# Side-chain replacements in a minibinder against a response regulator

The target is a response regulator from Alphaproteobacteria.

Target sequence: MDLIGKRVLVVEDEAILAMSVEDMIHELGCVVVGPALSAADGEQLARTQALDAAVLDINMGESSSFAIATALHERAIPFGFATGYGRTGVPAEFASVPVLAKPYTGEALGEMLRRLFAVGRA

Starting binder sequence: SSDAAFARFLSVMDYLMALNGLEIAVANRIGDPDARRARRRKVVRFFEKRMKALLDHYSKLMNGKNRAEAQRIYEEKLAEVEADAN

The predicted pose of the binder on its target:
């Protein structure tokens, strides 16, 4: 699956980690939307921007990540969670959403994005 | 607070060190020796840049004692990461 030019929203409240994710996404040939360093900014971007996918850090507070996920779901934008807790913090209604265990490599991120884009084509 | 900023610096540094290790492991799977070395060096350069940004960002929020200790830890971790380029 070709990743070139795909627009990916990144939501990550630690600026230094957001830089790392941004660099990974750029290396994959994608375009970063954001990165959003707060839940409020993430939700605004999720509701308003042209997006092909999103990567959401669930550690920003489950309810804040859930609001962003709901906004993306309503727009049929595929997304994945990044978490240090495996699926433990993932609400049941998002059980089918892929999860990246933190820390994750650019390779692992790319595999998830390709899976997300494949779903979006269906 | 200075102590909260120092704790956050340590936490994010530990994360970056773990991530560097994973990316080096991925690079080491490259079969061609020259390509493997080139990828390892690229990984190291990326993490050096992020480690410096981390120090700069959180040092602004620390008192002198915590800043000096953060500098020392940064130098120690930098040496570990630079060894991965070889």
């Amino acid at each position: 699956m070709d990743l070139i030019g795909k627009r990916v929203l990144v939501v990550e409240d630690e600026a230094i980690l957001a830089m790392s994710v941004e660099d990974m996404i750029h290396e994959l040939g994608c375009v970063v939307v954001g990165p959003a360093l707060s839940a409020a900014d993430g939700e605004q971007l999720a509701r308003t921007q042209a997006l092909d996918a999103a990567v959401l850090d669930i550690n920003m507070g489950e309810s804040s990540s859930f609001a962003i996920a709901t906004a993306l779901h309503e727009r049929a934008i595929p997304f994945g969670f990044a978490t240090g807790y495996g699926r433990t913090g993932v609400p049941a209604e998002f059980a089918s959403v892929p999860v990246l265990a933190k820390p994750y490599t650019g390779e692992a991120l790319g595999e998830m994005l390709r899976r997300l884009f494949a779903v979006g084509r269906a | 607070s200075s102590d909260a900023a120092f704790a956050r610096f340590l936490s994010v540094m530990d994360y970056l060190m773990a991530l560097n290790g994973l990316e080096i492991a991925v690079a080491n799977r490259i079969g061609d020796p020259d390509a493997r070395r080139a990828r390892r060096r690229k990984v190291v350069r990326f993490f050096e840049k992020r480690m410096k940004a981390l120090l700069d960002h959180y040092s602004k929020l620390m008192n002198g004692k915590n800043r000096a200790e953060a500098q020392r830890i940064y130098e120690e971790k930098l040496a570990e990461v630079e060894a991965d380029a070889n």

All structures, and all judgments of whether a change helps or harms binding, are computed rather than measured.

## Glu23Gln + Lys42His

With Glu23Gln + Lys42His, the modelled complex seems far more loosely bound, so the starting sequence remains the working design. Binder Glu23, on helix 1, rests against target Thr105 and hydrogen-bonds to the backbone of target Gly106. Binder Lys42, on helix 2, forms a salt bridge with target Glu27. The variant cannot be placed reliably, but losing either charge could weaken these polar links.

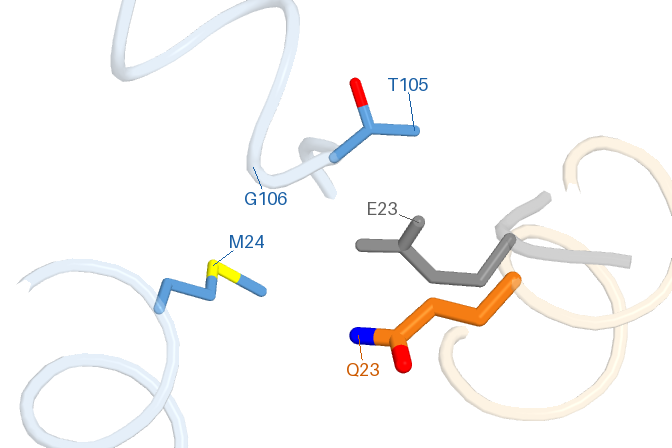
Glu23Gln, with the old side chain in gray, the new one in orange, and target Met24, Thr105 and Gly106 in blue. Each close-up shows one of several predicted models, with close polar atoms joined by dashes; the text goes by what most predictions agree on, which may be fewer bonds.

## Val12Arg + Glu23Ala

Of the working design and the Val12Arg + Glu23Ala variant, the better predicted binder is the working design, by far. Binder Val12, on helix 1, nestles against target Glu14, Ile16 and Leu17. No dependable structure emerges, but arginine may fit this largely nonpolar patch poorly, and alanine cannot supply the hydrogen bond of binder Glu23.

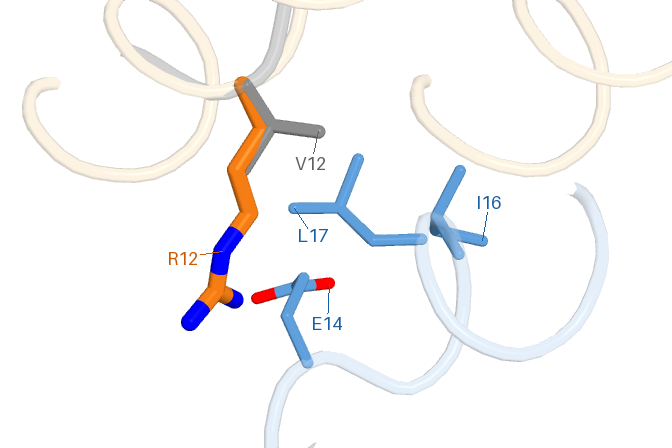
Val12Arg, overlaid on the earlier design's pose, with target Glu14, Ile16 and Leu17.

## Leu19Phe + Leu54Phe

The Leu19Phe + Leu54Phe variant is predicted to underperform the working design badly. Binder Leu19, on helix 1, meets target Met24 and Pro103, while binder Leu54, on helix 2, meets target Ile16. The variant's placement is uncertain. Phenylalanine is also hydrophobic, so its size or shape may be at fault at either site.

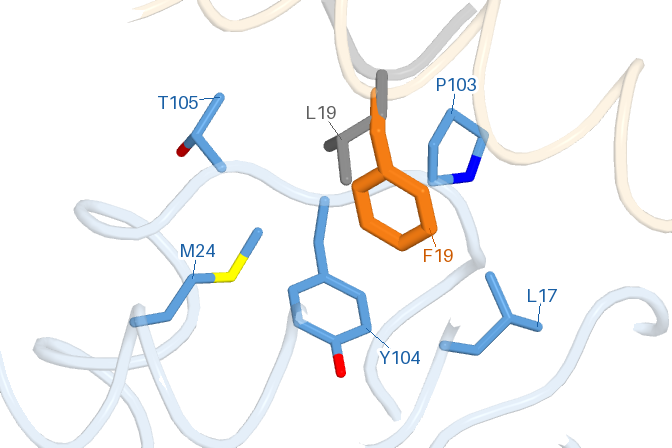
Leu19Phe beside target Leu17, Met24 and Pro103.

## Leu19Met + Arg50Ala

With Leu19Met + Arg50Ala, the predicted complex seems more loosely bound. Methionine keeps contact with target Met24 but loses Pro103. Binder Arg50, on helix 2, forms a salt bridge with target Asp23, whereas alanine only grazes target Ile16 and Ser20. The bridge from binder Arg39 to target Glu27 also disappears, so both packing and charge pairing may contribute to the decline.

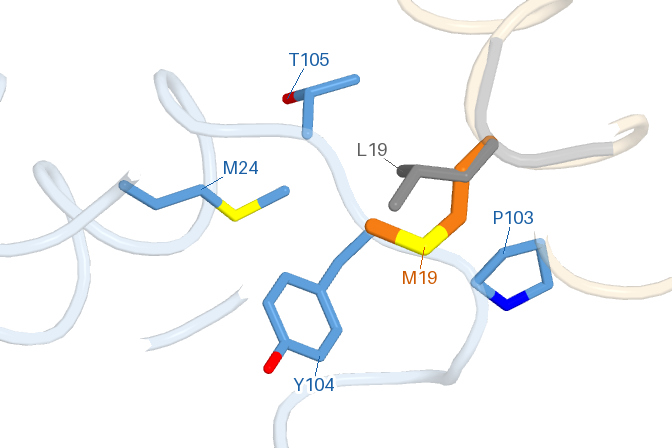
Leu19Met with target Met24, Pro103, Tyr104 and Thr105.

## Ala18Arg + Leu22Met

Between the working design and Ala18Arg + Leu22Met, the better predicted binder is the variant. Both positions lie on helix 1. Binder Ala18 scarcely reaches target Pro103, but the longer arginine lies against it. Methionine keeps the leucine's contact with target Pro103 and adds Thr105. Fuller coverage of this loop plausibly outweighs the contact lost between binder Val12 and target Leu17, although neither replacement is tested alone. Both enter the working design.

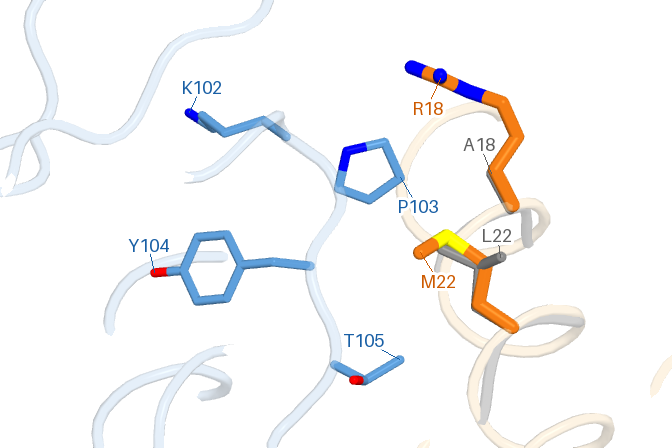
Ala18Arg + Leu22Met along target Lys102, Pro103, Tyr104 and Thr105.

## Tyr15Gln + Glu23Asp

A binder carrying Tyr15Gln + Glu23Asp is expected to fall far short of the working design. Binder Tyr15, on helix 1, spans target Leu17, Lys102 and Pro103, but glutamine retains only Leu17. Aspartate preserves the charge at binder position 23 yet makes no lasting contact, suggesting that reach matters. Binder Leu19 also loses target Pro103, although binder Val12 regains target Leu17.

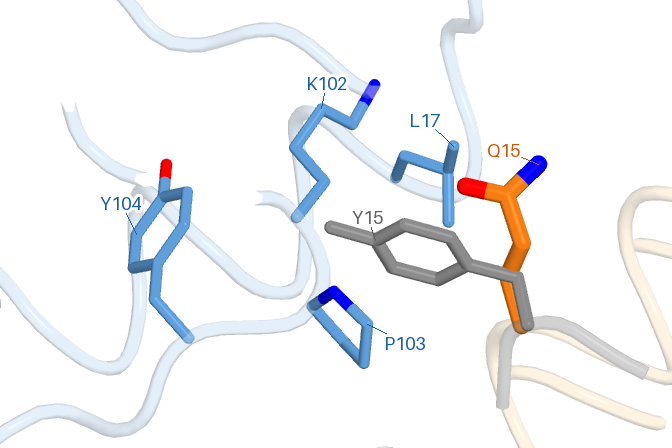
Tyr15Gln near target Leu17, Lys102 and Pro103.

## Arg50Pro + Leu54Ala

With Arg50Pro + Leu54Ala, the computed complex seems less tightly bound. Binder Arg50 lies along target Met19 and pairs with target Asp23, whereas proline only brushes target Ile16 and Met19 and may strain the helix. Alanine still contacts target Ile16, and binder Lys49 picks up target Met19. The missing salt bridge is a plausible cause.

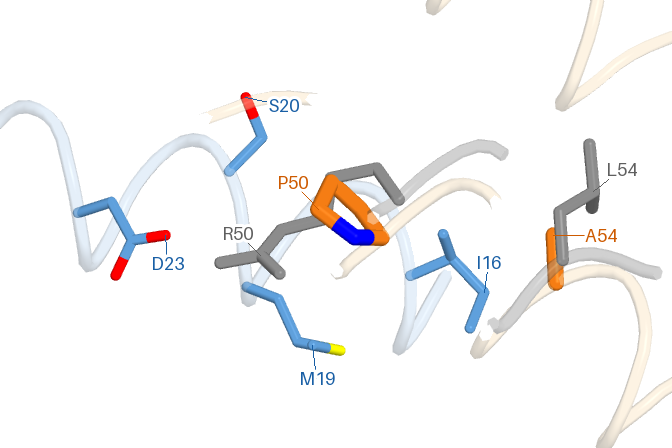
Arg50Pro + Leu54Ala with target Ile16, Met19, Ser20 and Asp23.

## Glu23Leu + Arg39Gln

Of the working design and Glu23Leu + Arg39Gln, the predictions strongly favor the working design. The variant has no trustworthy bound arrangement. Leucine's side chain cannot hydrogen-bond to target Gly106, and glutamine on helix 2 cannot preserve the salt bridge with target Glu27, so either loss could be responsible.

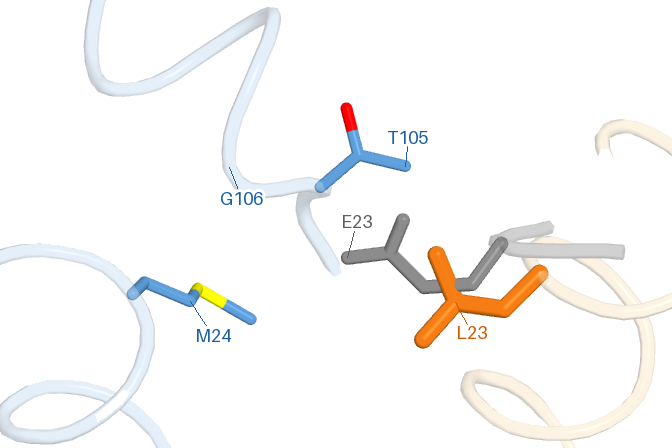
Glu23Leu beside target Met24, Thr105 and Gly106.

## Leu16Asn + Leu19Ser

Leu16Asn + Leu19Ser is predicted to perform far below the working design. At binder position 16, on helix 1, both side chains merely skim target Ile16 and Leu17. Serine at binder position 19 gives up the leucine's packing against target Met24 and Pro103, only grazing Pro103 and Tyr104. That loss probably outweighs new contacts from binder Phe46 to target Glu27 and binder Lys49 to target Met19.

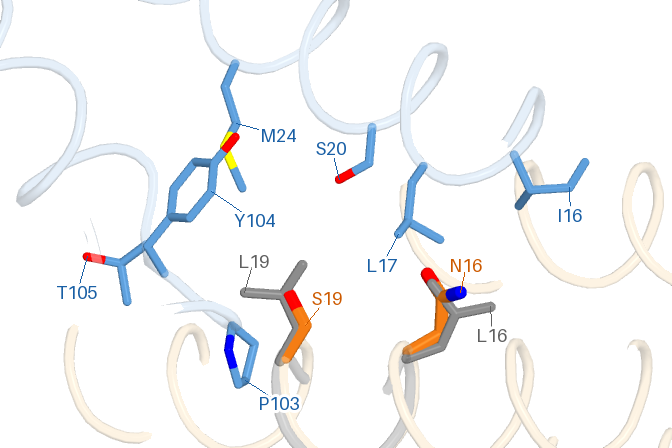
Leu16Asn + Leu19Ser with target Ile16, Leu17, Met24, Pro103 and Tyr104.

## Leu19Asn + Arg50Leu

With Leu19Asn + Arg50Leu, the complex is predicted to be much more loosely bound. Its geometry is uncertain, but both replacements look chemically mismatched. Polar asparagine takes the site facing target Met24 and Pro103, while nonpolar leucine replaces the charged partner of target Asp23.

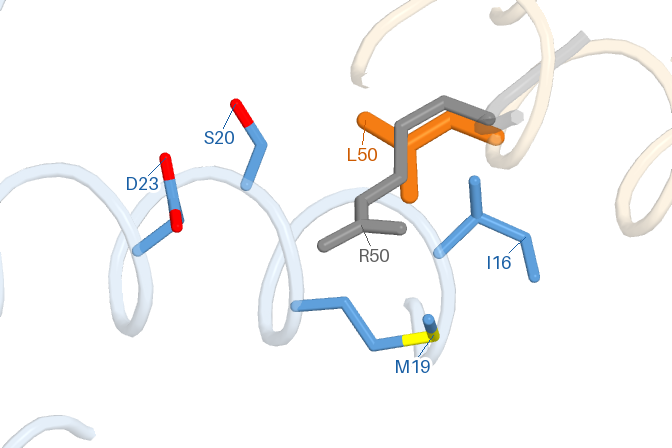
Arg50Leu near target Ile16, Met19, Ser20 and Asp23.

## Met22Leu + His57Leu

Of the working design and Met22Leu + His57Leu, the better computed binder is the variant. Binder His57, on helix 2, has no stable partner, whereas leucine settles against target Ile16, a natural aliphatic match. Binder position 22 returns to leucine, keeping target Pro103 and releasing Thr105. Elsewhere, binder Leu16, Val26 and Phe46 gain contacts with target Ile16, Glu107 and Glu27, respectively. Better burial of target Ile16 may explain the gain, though the replacements are not tested separately. Both are carried into the working design.

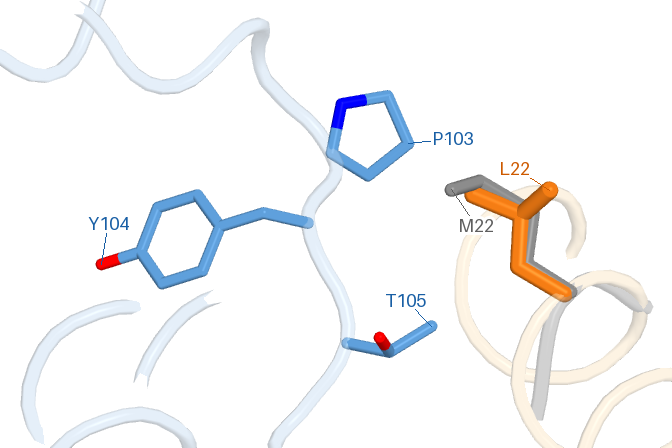
Met22Leu with target Pro103, Tyr104 and Thr105.

## Arg29Ile + Arg50Leu

The Arg29Ile + Arg50Leu variant is expected to underperform the working design by a wide margin. Binder Arg29, on helix 1, pairs with target Glu107, as binder Arg50 does with target Asp23. No reliable model shows the new contacts, but neither nonpolar replacement can form a salt bridge, which probably accounts for the drop.

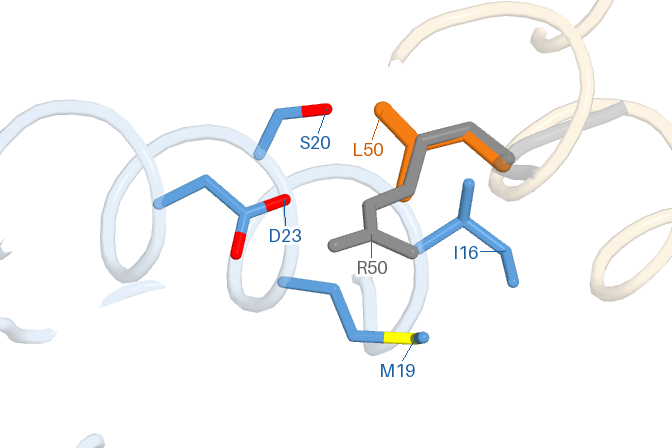
Arg50Leu, superimposed on the earlier design's pose, with target Met19 and Asp23.

## Tyr15Leu + Val26Ala

With Tyr15Leu + Val26Ala, the modelled complex seems far looser. Leucine hardly reaches target Leu17 and Pro103 and loses the tyrosine's contact with target Lys102. Binder Val26, on helix 1, sits against target Thr105 and Glu107, but alanine holds neither. Both smaller side chains probably leave gaps along the interface.

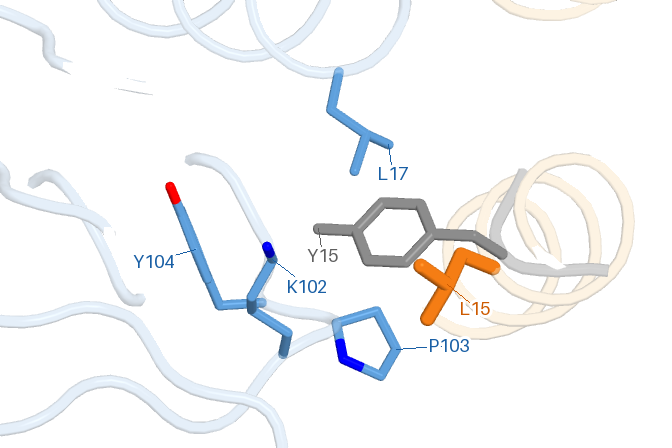
Tyr15Leu beside target Leu17, Lys102 and Pro103.

## Glu23Leu + Ala53Met

Between the working design and Glu23Leu + Ala53Met, the working design is much the better predicted binder. The variant cannot be positioned with confidence. Leucine again removes the group that hydrogen-bonds to target Gly106. Binder Ala53, on helix 2, already touches target Met19, so methionine may crowd that site.

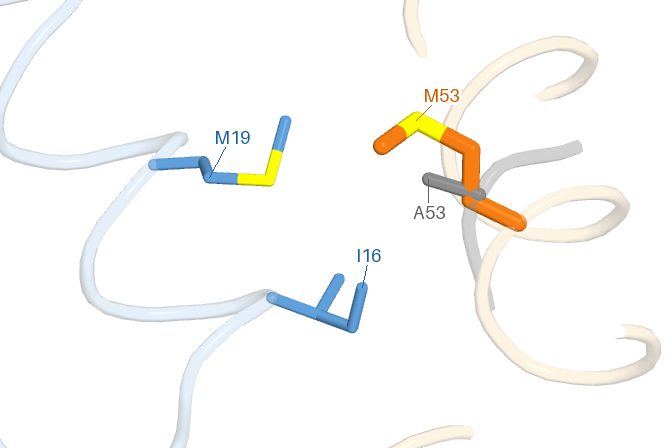
Ala53Met with target Ile16 and Met19.

## Arg50Lys + Leu57Asp

Arg50Lys + Leu57Asp is computed to trail far behind the working design. Its binding mode is unresolved. Lysine keeps the positive charge but may not reproduce arginine's geometry at target Asp23. Aspartate puts a charge where leucine covers target Ile16, which is likely to be costly.

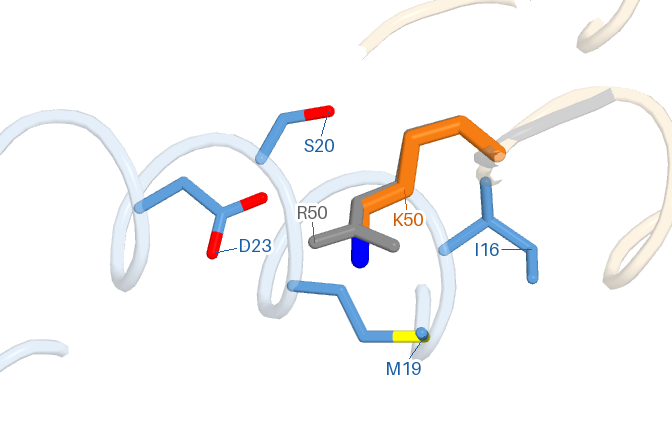
Arg50Lys, laid over the earlier design's pose, with target Met19 and Asp23.

## Arg8Ser + Phe46Ile

With Arg8Ser + Phe46Ile, the predicted complex seems much more weakly held. Binder Arg8, on helix 1, forms a salt bridge with target Glu14, and binder Phe46, on helix 2, lies across target Asp23 and Glu27. The new contacts are uncertain, but serine lacks the charge, and isoleucine may cover less surface than the ring.

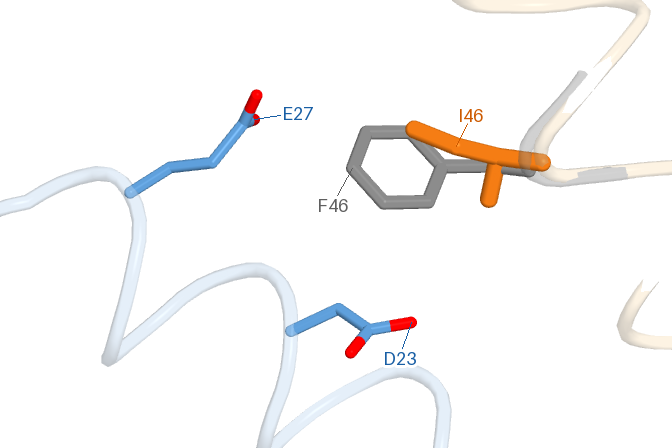
Phe46Ile, overlaid on the earlier design's pose, with target Asp23 and Glu27.

## Tyr15Trp + Leu57Trp

Of the working design and Tyr15Trp + Leu57Trp, the better predicted binder is the working design. Binder Trp15 keeps target Leu17 and Pro103 and trades Lys102 for Ser20, while binder Trp57 loses target Ile16. Binder Leu19 parts from target Pro103, and binder Tyr58 loses its hydrogen bond to target Glu14. The larger rings may disturb the fit more than a new salt bridge from binder Lys49 to target Asp23 can repay.

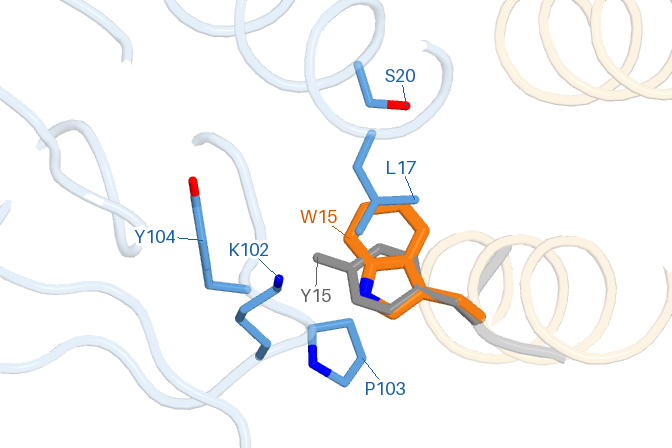
Tyr15Trp near target Leu17, Ser20, Lys102 and Pro103.

## Lys42Tyr + Leu57Tyr

Lys42Tyr + Leu57Tyr is predicted to perform far worse than the working design. Binder Tyr42 replaces the salt bridge to target Glu27 with a glancing touch, and binder Tyr57 fails to hold target Ile16. Binder Leu16, Val26 and Phe46 lose target Ile16, Glu107 and Glu27, respectively, although Phe46 gains target Ser20. Tyrosine appears to suit neither site.

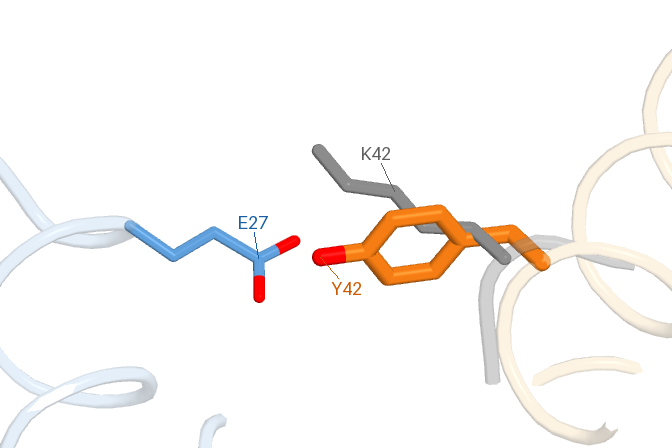
Lys42Tyr with target Glu27.

## Leu22Val + Ala53Arg

With Leu22Val + Ala53Arg, the computed complex seems far more loosely bound. The local contacts do not explain this: valine keeps target Pro103 and adds Thr105, while arginine keeps target Met19 and adds Ile16. However, binder Val26 loses target Glu107, and binder Phe46 loses target Asp23 and Glu27, suggesting a poorer fit elsewhere.

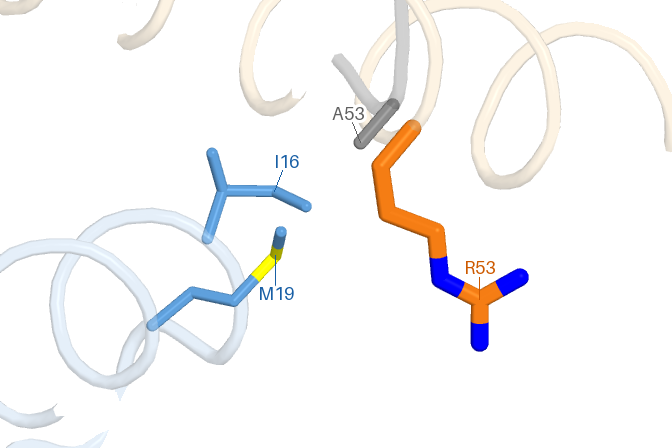
Ala53Arg beside target Ile16 and Met19.

## The final design

The best design overall is the working design reached with Met22Leu + His57Leu. Because position 22 has reverted, it differs from the start only by Ala18Arg + His57Leu. It is predicted to bind far better than the start, and its interface is modelled with confidence.

Final binder sequence: SSDAAFARFLSVMDYLMRLNGLEIAVANRIGDPDARRARRRKVVRFFEKRMKALLDLYSKLMNGKNRAEAQRIYEEKLAEVEADAN

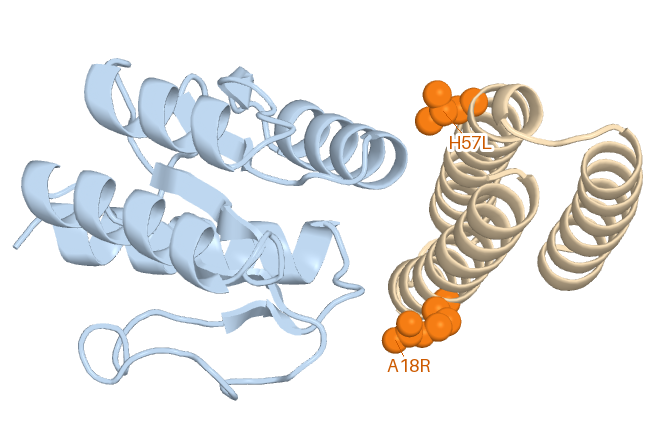
The final complex, with the target in pale blue, the binder in pale orange, and the Ala18Arg + His57Leu side chains as orange spheres.

## What this target wants from a binder

Every variant combines replacements, so preferences at single positions are inferences. The predictions favor a closely fitted, largely hydrophobic center. On binder helix 1, this means tyrosine at 15, leucine at 19 and leucine or methionine at 22 around target Pro103, with a long side chain such as arginine at 18 and valine at 12 and 26. On helix 2, they favor leucine at 54 and 57 against target Ile16, a small residue at 53 against target Met19, and phenylalanine at 46.

Around this center, the predictions favor positive partners for the target's acids: binder Arg8 for target Glu14, Arg50 for Asp23, Arg39 and Lys42 for Glu27, and Arg29 for Glu107. Binder Tyr58 adds a hydrogen bond to target Glu14. Binder position 23 appears to need glutamate to engage the backbone of target Gly106.

The predictions disfavor removing these polar links, putting small or polar side chains in place of binder Tyr15 or Leu19, and substituting aromatic rings for the interface leucines. Even conservative replacements deserve caution, since preserving charge or hydrophobicity does not ensure the same reach and shape.